Client: A tryptophan on one of the target's helices stands out at this site. The target is bacterial ribosomal RNA large subunit methyltransferase H, and I have a 92-residue minibinder for it.

Target sequence: MRLWVLAIGSKMPAWVEAGVAEYSARMPPQLRVEWRGLPLARRGRSGDPVRWRREEGERILAATPAGAERIALEVNGRNLDSEALAQRIDTWFHSGRDVALWVGGPDGLDPALQPDWRWSLSPLTLAHPVVRVVLAEQLYRAWSIQAGLPYHRGGEE

Starting binder: SLFRFGNLYTDPRVRAAIFQFAIEAIDYRESGADDDDDDDEENAIYYRQFLSQFNPRQIRELAALKRRAEANGDAALSASQGRQILELLQRQ

A model of the two together, with the target as the first chain:
């Protein structure tokens, strides 16, 4: 299976890409993480945020693999602690179904998108490039819990 | 809360990433009295969005954190400063 991270923002600083790659490369082959940055809708002075979200949402939907579980990253989504996310990782590891994580642009995700569920990575509004590094770290942390690796505790008890 | 997502605040790489982005946003703001330059329009949008979460006092705190880090250049210090930025965000 592949875990697709479909994120609005096609250009990221090298330190973001390096940080993301470091965590993603440590994921097992059964949970291969694929990152795909998609362009922002053009923002004009007289632009309409509803139109921008729709264009970006269409790009996300077009990039979403058929049959994938669809998960929207939104502040108002489900708040998962590390053990809950580890349980999700275990389900994905054994199901073999592709997963698509949706990361919106500056104006958020198109509300007309129909995810299977919504995940709140943080109650705080984090800047999008930071969200990528945080997400990569959280996915690896959840895997480390399931695999019994020492990373998830920063050491032992 | 963010502290309940495992060791997010204790991971120095995540904290350093947060601080690195804040430095870049402050650098952009300090140079951005000019019009929007072209070439990195996506990054400019994200820098403005990030900074819009802070009042002028908090912007000065971020600038002070940046100058302190420039004086020291310590990676552990960068992680400490990233934690301070997370604490500022939590007060929103």

Consultant: That is target W15, which lies against the binder's first helix. Every structure and outcome we discuss is a computed prediction rather than a measurement. Each design is compared with the parent sequence, the best so far, which changes only when edits help.

Client: What about F5L/N7D, in the binder's opening loop? F5 rests against target N79, L121 and P123, while N7 has no lasting partner.

Consultant: The predicted effect is neutral, so neither is kept. L5 shifts to target L124 and D7 stays free. One greasy contact may simply replace another.

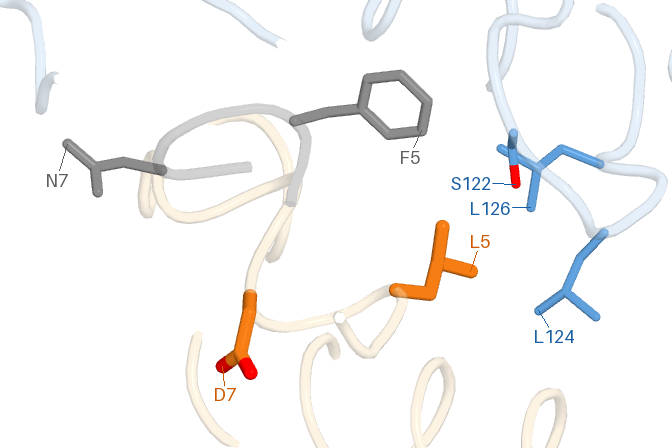
F5L/N7D near target S122, L124 and L126, with old side chains gray, new ones orange and target residues blue. These views use one predicted model apiece and draw its polar contacts as dashes; the text goes by what most predictions agree on, which may be fewer bonds.

Client: And D11E/D40L, both in loops? D11 hydrogen-bonds to target Y151 but sits near the like-charged E137. D40 makes no regular contact.

Consultant: This is expected to help, and both enter the parent sequence. E11 keeps Y151, adds a hydrogen bond to target Y23 and forms a salt bridge with R141, though E137 remains close. Binder L40 finds no partner. Glutamate's longer reach is a plausible cause, but the edits aren't separated.

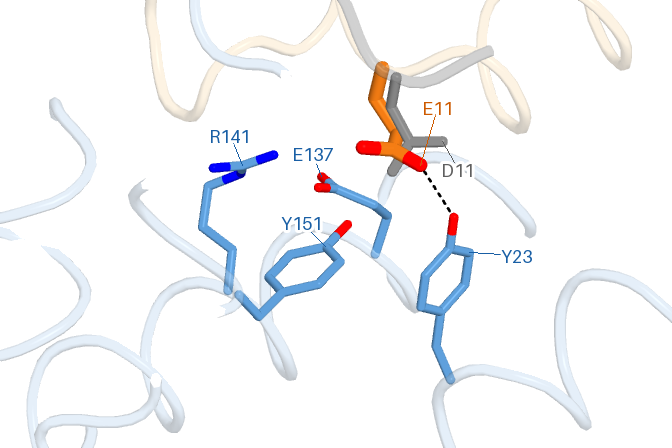
D11E among target Y23, E137, R141 and Y151.

Client: How does D37P/N43Q fare? Loop residue D37 is clear of the target, and N43, in the second helix, grazes target K11 and P13.

Consultant: The predicted effect is positive, and both are carried forward. Q43 hydrogen-bonds to the K11 backbone and leans on P13. The longer amide may bridge a gap, while P37, still without a partner, could stiffen its loop.

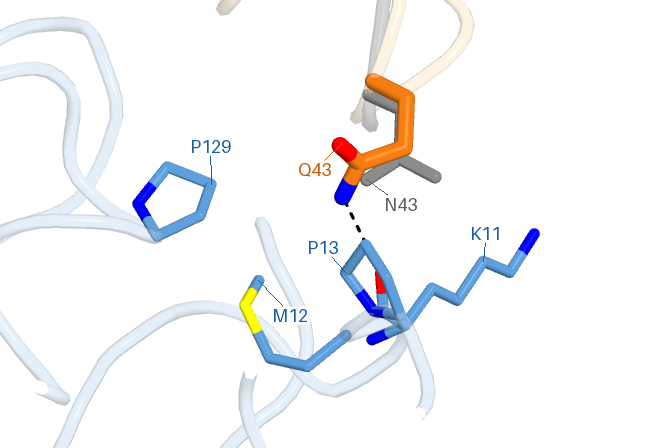
N43Q beside target K11, M12, P13 and P129.

Client: Take R13I/L89R. In the first helix, R13 forms a salt bridge with target E22 and touches Y23. In the fourth, L89 meets target L124.

Consultant: The pair is expected to hurt. I13 retains Y23 but cannot pair with E22. R89 keeps L124 and hydrogen-bonds to the target's T125 backbone. Losing the salt bridge may outweigh that gain, or arginine may suit this greasy spot poorly.

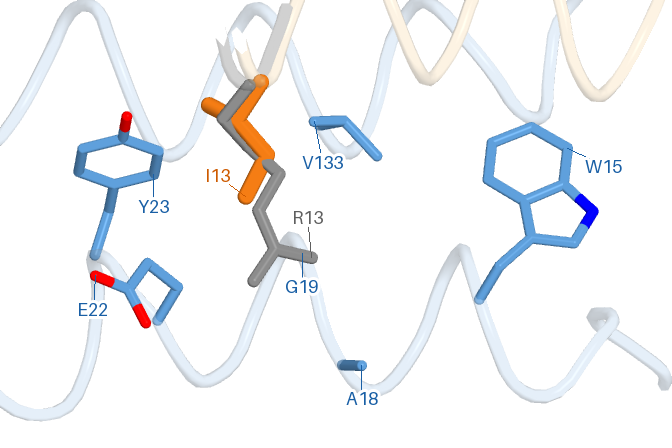
R13I near target W15, E22, Y23 and V133.

Client: What about L8S/L89R? Loop residue L8 nestles against target S122, V134 and Q138, and L89 against L124.

Consultant: Here the predicted effect is negative. S8 retains only Q138, R89 moves to target T125, and binder Y9 loses its hydrogen bond to target S122. Both edits give up nonpolar contact, so either could be responsible.

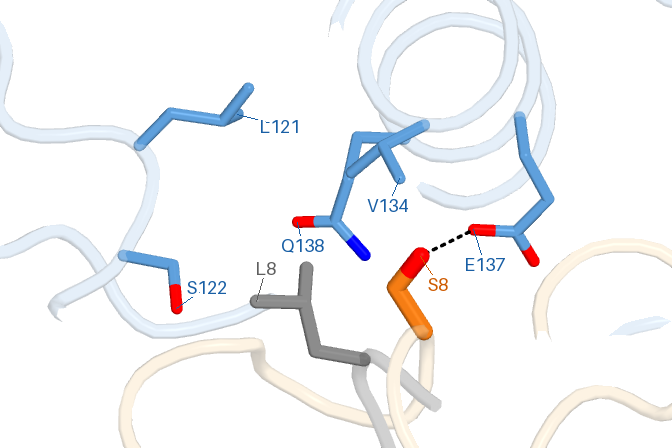
L8S near target S122, V134 and Q138.

Client: Consider E24K/E42K. E24, in the first helix, lies against target W15 and hydrogen-bonds to it. E42, in the second, touches target G9 and L40 and bonds to the K11 backbone.

Consultant: It is expected to hurt badly. K24 still touches W15 but loses the bond, and K42 disengages. Lysine cannot accept hydrogen bonds as glutamate does, and the target's K11 loop is already positively charged, which probably compounds the loss.

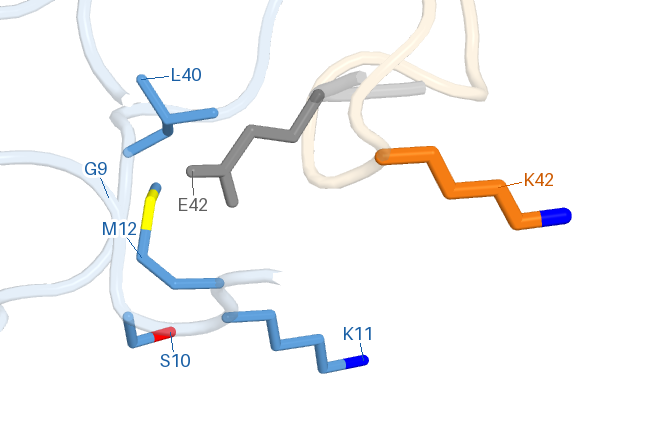
E42K beside target G9, S10, K11 and L40.

Client: And F21W/Y46F? F21, in the first helix, sits among target W15, A127, P129 and V130. Y46, in the second, contacts target M12, P106, H128 and P129.

Consultant: A negative effect is predicted. W21 keeps the same neighbors, while F46 gains target G9 and L40 but loses P129. The larger indole may fit awkwardly, or the tyrosine hydroxyl may help position its ring.

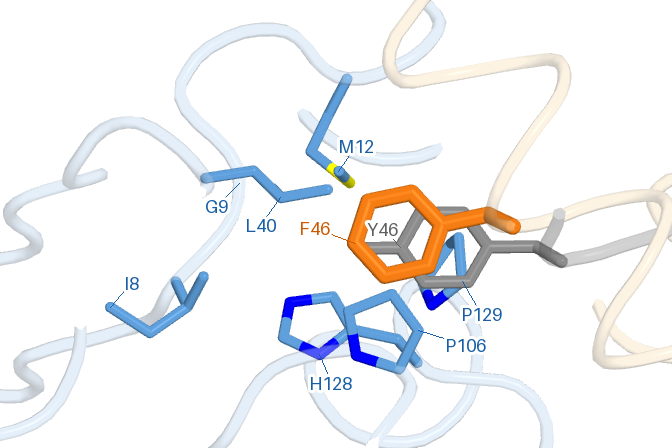
Y46F among target G9, M12, L40, P106, H128 and P129.

Client: How about F5L/L40H? F5 touches target P123, and the binder's L40 now rests on target R43 and G44.

Consultant: No real change is expected, so the parent sequence stands. L5 only brushes target L124, and H40 keeps R43. Both loop positions appear tolerant.

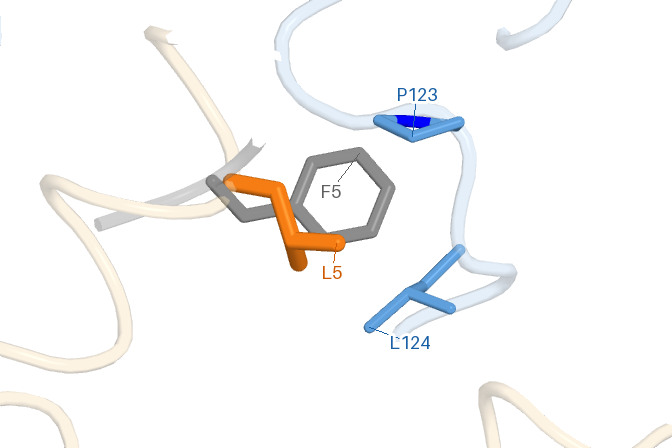
F5L near target P123 and L124.

Client: What does L8H/Q20Y do? L8 contacts target S122, V134 and Q138, and Q20, in the first helix, lies along W15.

Consultant: These edits are expected to hurt. H8 leaves S122 but hydrogen-bonds to Q138, and Y20 stays on W15. The contacts don't explain the setback, though either ring might be too bulky.

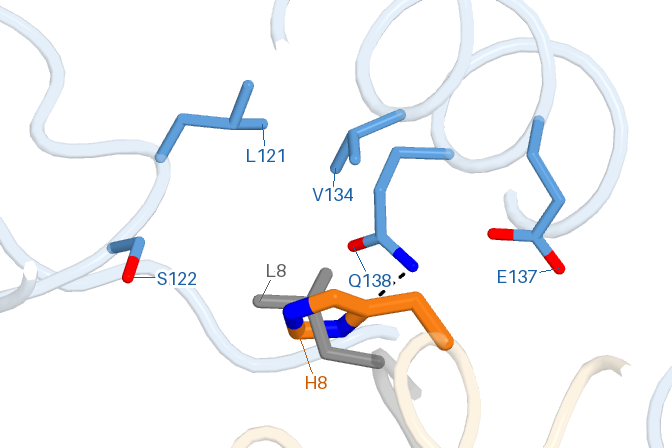
L8H near target S122, V134 and Q138.

Client: And A17V/Q53L? A17, in the first helix, tucks against target W15 and V133. Q53, in the second, skims target T125.

Consultant: The predicted effect is negative. V17 keeps both partners and L53 settles onto T125, but binder Q43 loses its bond to the target's K11 backbone. Valine is branched and less comfortable in helices, so it may crowd a space that alanine fits.

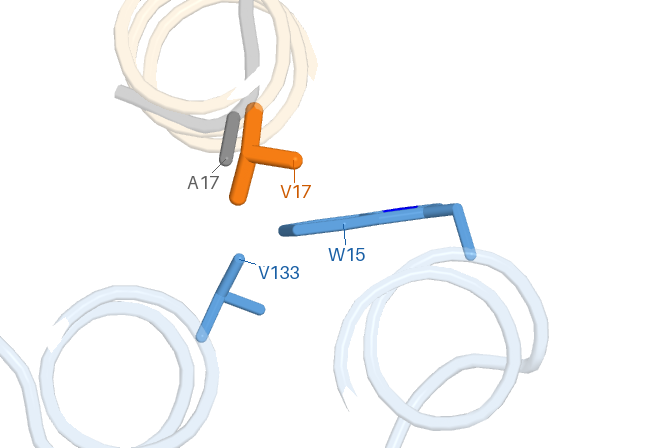
A17V against target W15 and V133.

Client: Consider Y46H/Q49H, both in the second helix. Y46 touches target M12, P106, H128 and P129, and Q49 lies on P106, bonding to its backbone.

Consultant: This one is expected to hurt. H49 preserves the P106 contacts, while H46 trades M12 for target L40. A smaller, more polar ring may fill this largely nonpolar hollow less well.

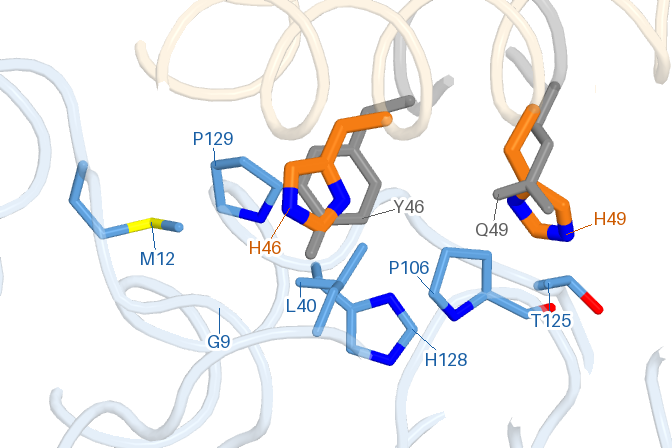
Y46H/Q49H near target M12, L40, P106, H128 and P129.

Client: What about Y9F/T10N in the opening loop? Y9 hydrogen-bonds to target S122 and touches L124 and L126. T10 just reaches target R141.

Consultant: The predicted effect is neutral, and neither is adopted. F9 loses the bond but adds target V134, and N10 has no lasting contact. Extra nonpolar packing may offset the missing hydroxyl.

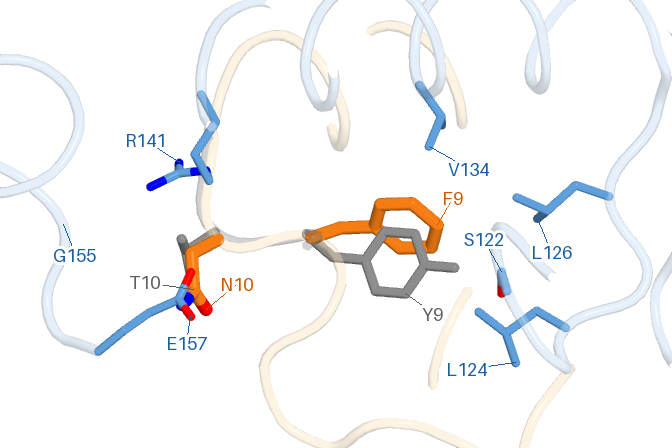
Y9F/T10N near target S122, L124, L126, V134 and R141.

Client: And E24A/Q43Y? E24 has its hydrogen bond to target W15, while Q43 bonds to the target's K11 backbone and touches P13.

Consultant: The predicted effect is strongly negative. A24 no longer reaches W15, and Y43 lies against target M12 and P13 without the backbone bond. Ring packing apparently cannot make up for the lost polar anchors.

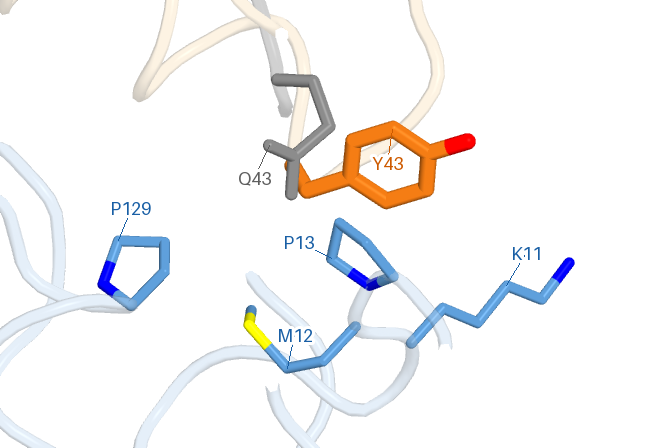
Q43Y beside target K11, M12, P13 and P129.

Client: How does T10N/Y46S fare? T10 grazes target R141, and Y46 occupies the hollow formed by target M12, P106, H128 and P129.

Consultant: It is expected to hurt. N10 is free, and S46 scarcely reaches H128. Since T10N also appears in a neutral design, the emptied hollow is the likelier cause.

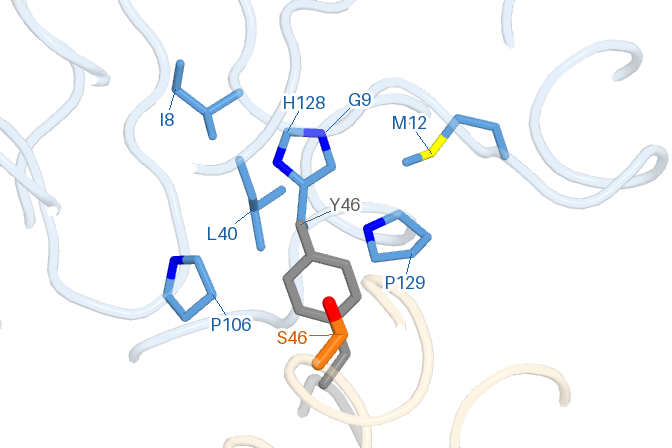
Y46S near target M12, P106, H128 and P129.

Client: Take E24K/Q90L. E24 rests on target W15 and bonds to it, and Q90, in the fourth helix, meets target L124.

Consultant: A large negative effect is predicted. L90 keeps L124, but K24 only brushes W15. The three designs that replace E24 all fall steeply, which suggests its bond matters, although it is never edited alone.

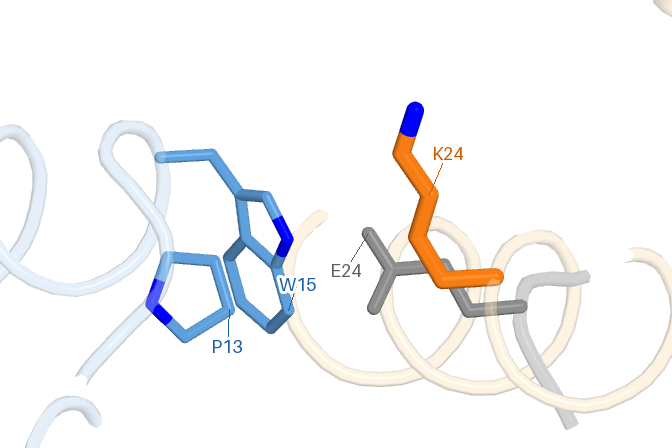
E24K near target P13 and W15.

Client: What about N7D/L8S? N7 lightly touches target S82, Q138, R141, G155 and E156. L8 sits against target S122, V134 and Q138.

Consultant: Together they are expected to help, and both join the parent sequence. D7 hydrogen-bonds to S82 and lies against target R141 and H152, despite the nearby acidic E83. S8 hydrogen-bonds to target E137. Neither edit helps in its earlier pairing, so they may cooperate, the small serine perhaps letting aspartate settle in.

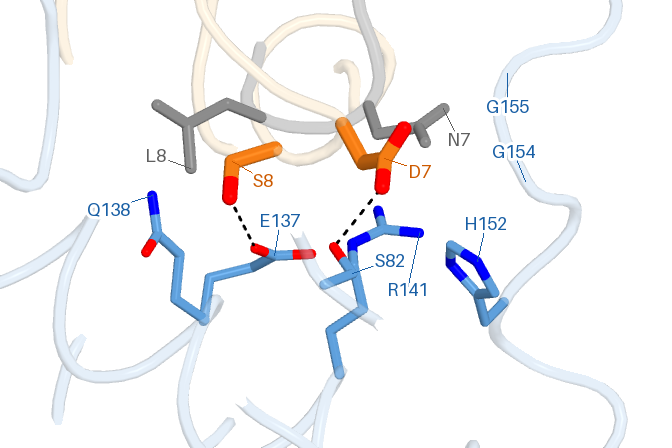
N7D/L8S among target S82, E137, Q138, R141 and H152.

Client: And G6P/L89R? G6, in the opening loop, has no regular partner, and L89 touches target L124.

Consultant: That is expected to hurt a great deal. P6 meets target S122 and R89 stays on L124, but binder Y9 loses its S122 bond. Proline may distort a loop that needs glycine's flexibility. L89R is also suspect, since every design containing it is predicted to suffer.

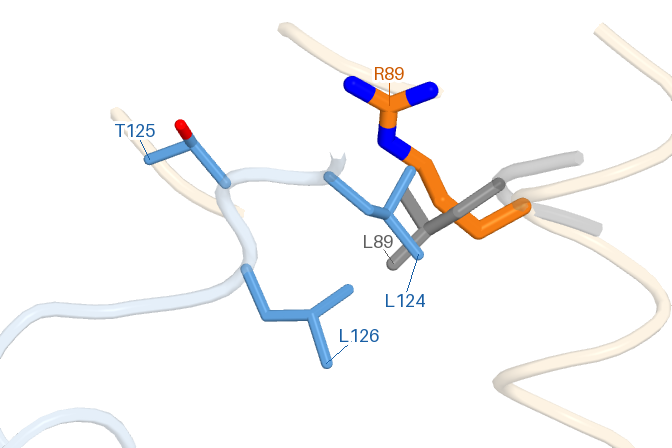
L89R near target L124, T125 and L126.

Client: Which design is best overall?

Consultant: The one carrying N7D/L8S/D11E/D37P/D40L/N43Q. Its predicted effect relative to the start is strongly positive, and its interface is modelled with confidence.

Final binder: SLFRFGDSYTEPRVRAAIFQFAIEAIDYRESGADDDPDDLEEQAIYYRQFLSQFNPRQIRELAALKRRAEANGDAALSASQGRQILELLQRQ

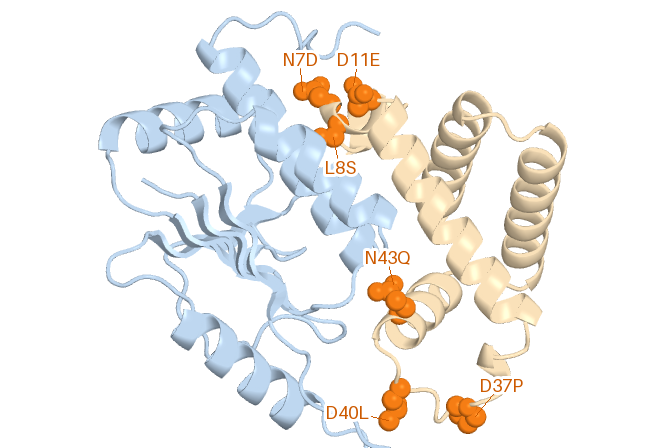
The final complex, with the target pale blue, the binder pale orange and side chains that differ from the start as orange spheres.

Client: So what does this target want from a binder?

Consultant: The predictions favor surrounding target W15 with a small A17, an aromatic F21 and a hydrogen-bond acceptor at E24, with R13 pairing with target E22. On the second helix, they favor Y46 in the hollow by target P106 and H128, an acidic E42 beside the K11 loop, and amides at Q43 and Q49 that reach target backbone. In the opening loop, they favor D7 and S8 together, plus E11, facing the polar patch of target S82, E137, R141 and Y151. Binder positions 5, 9, 10 and 40 look more forgiving.

The predictions argue against replacing E24 or Y46, a positive charge at binder positions 42 or 89, extra bulk against target W15, and proline at position 6. All edits come in pairs, so each single-residue preference remains an inference.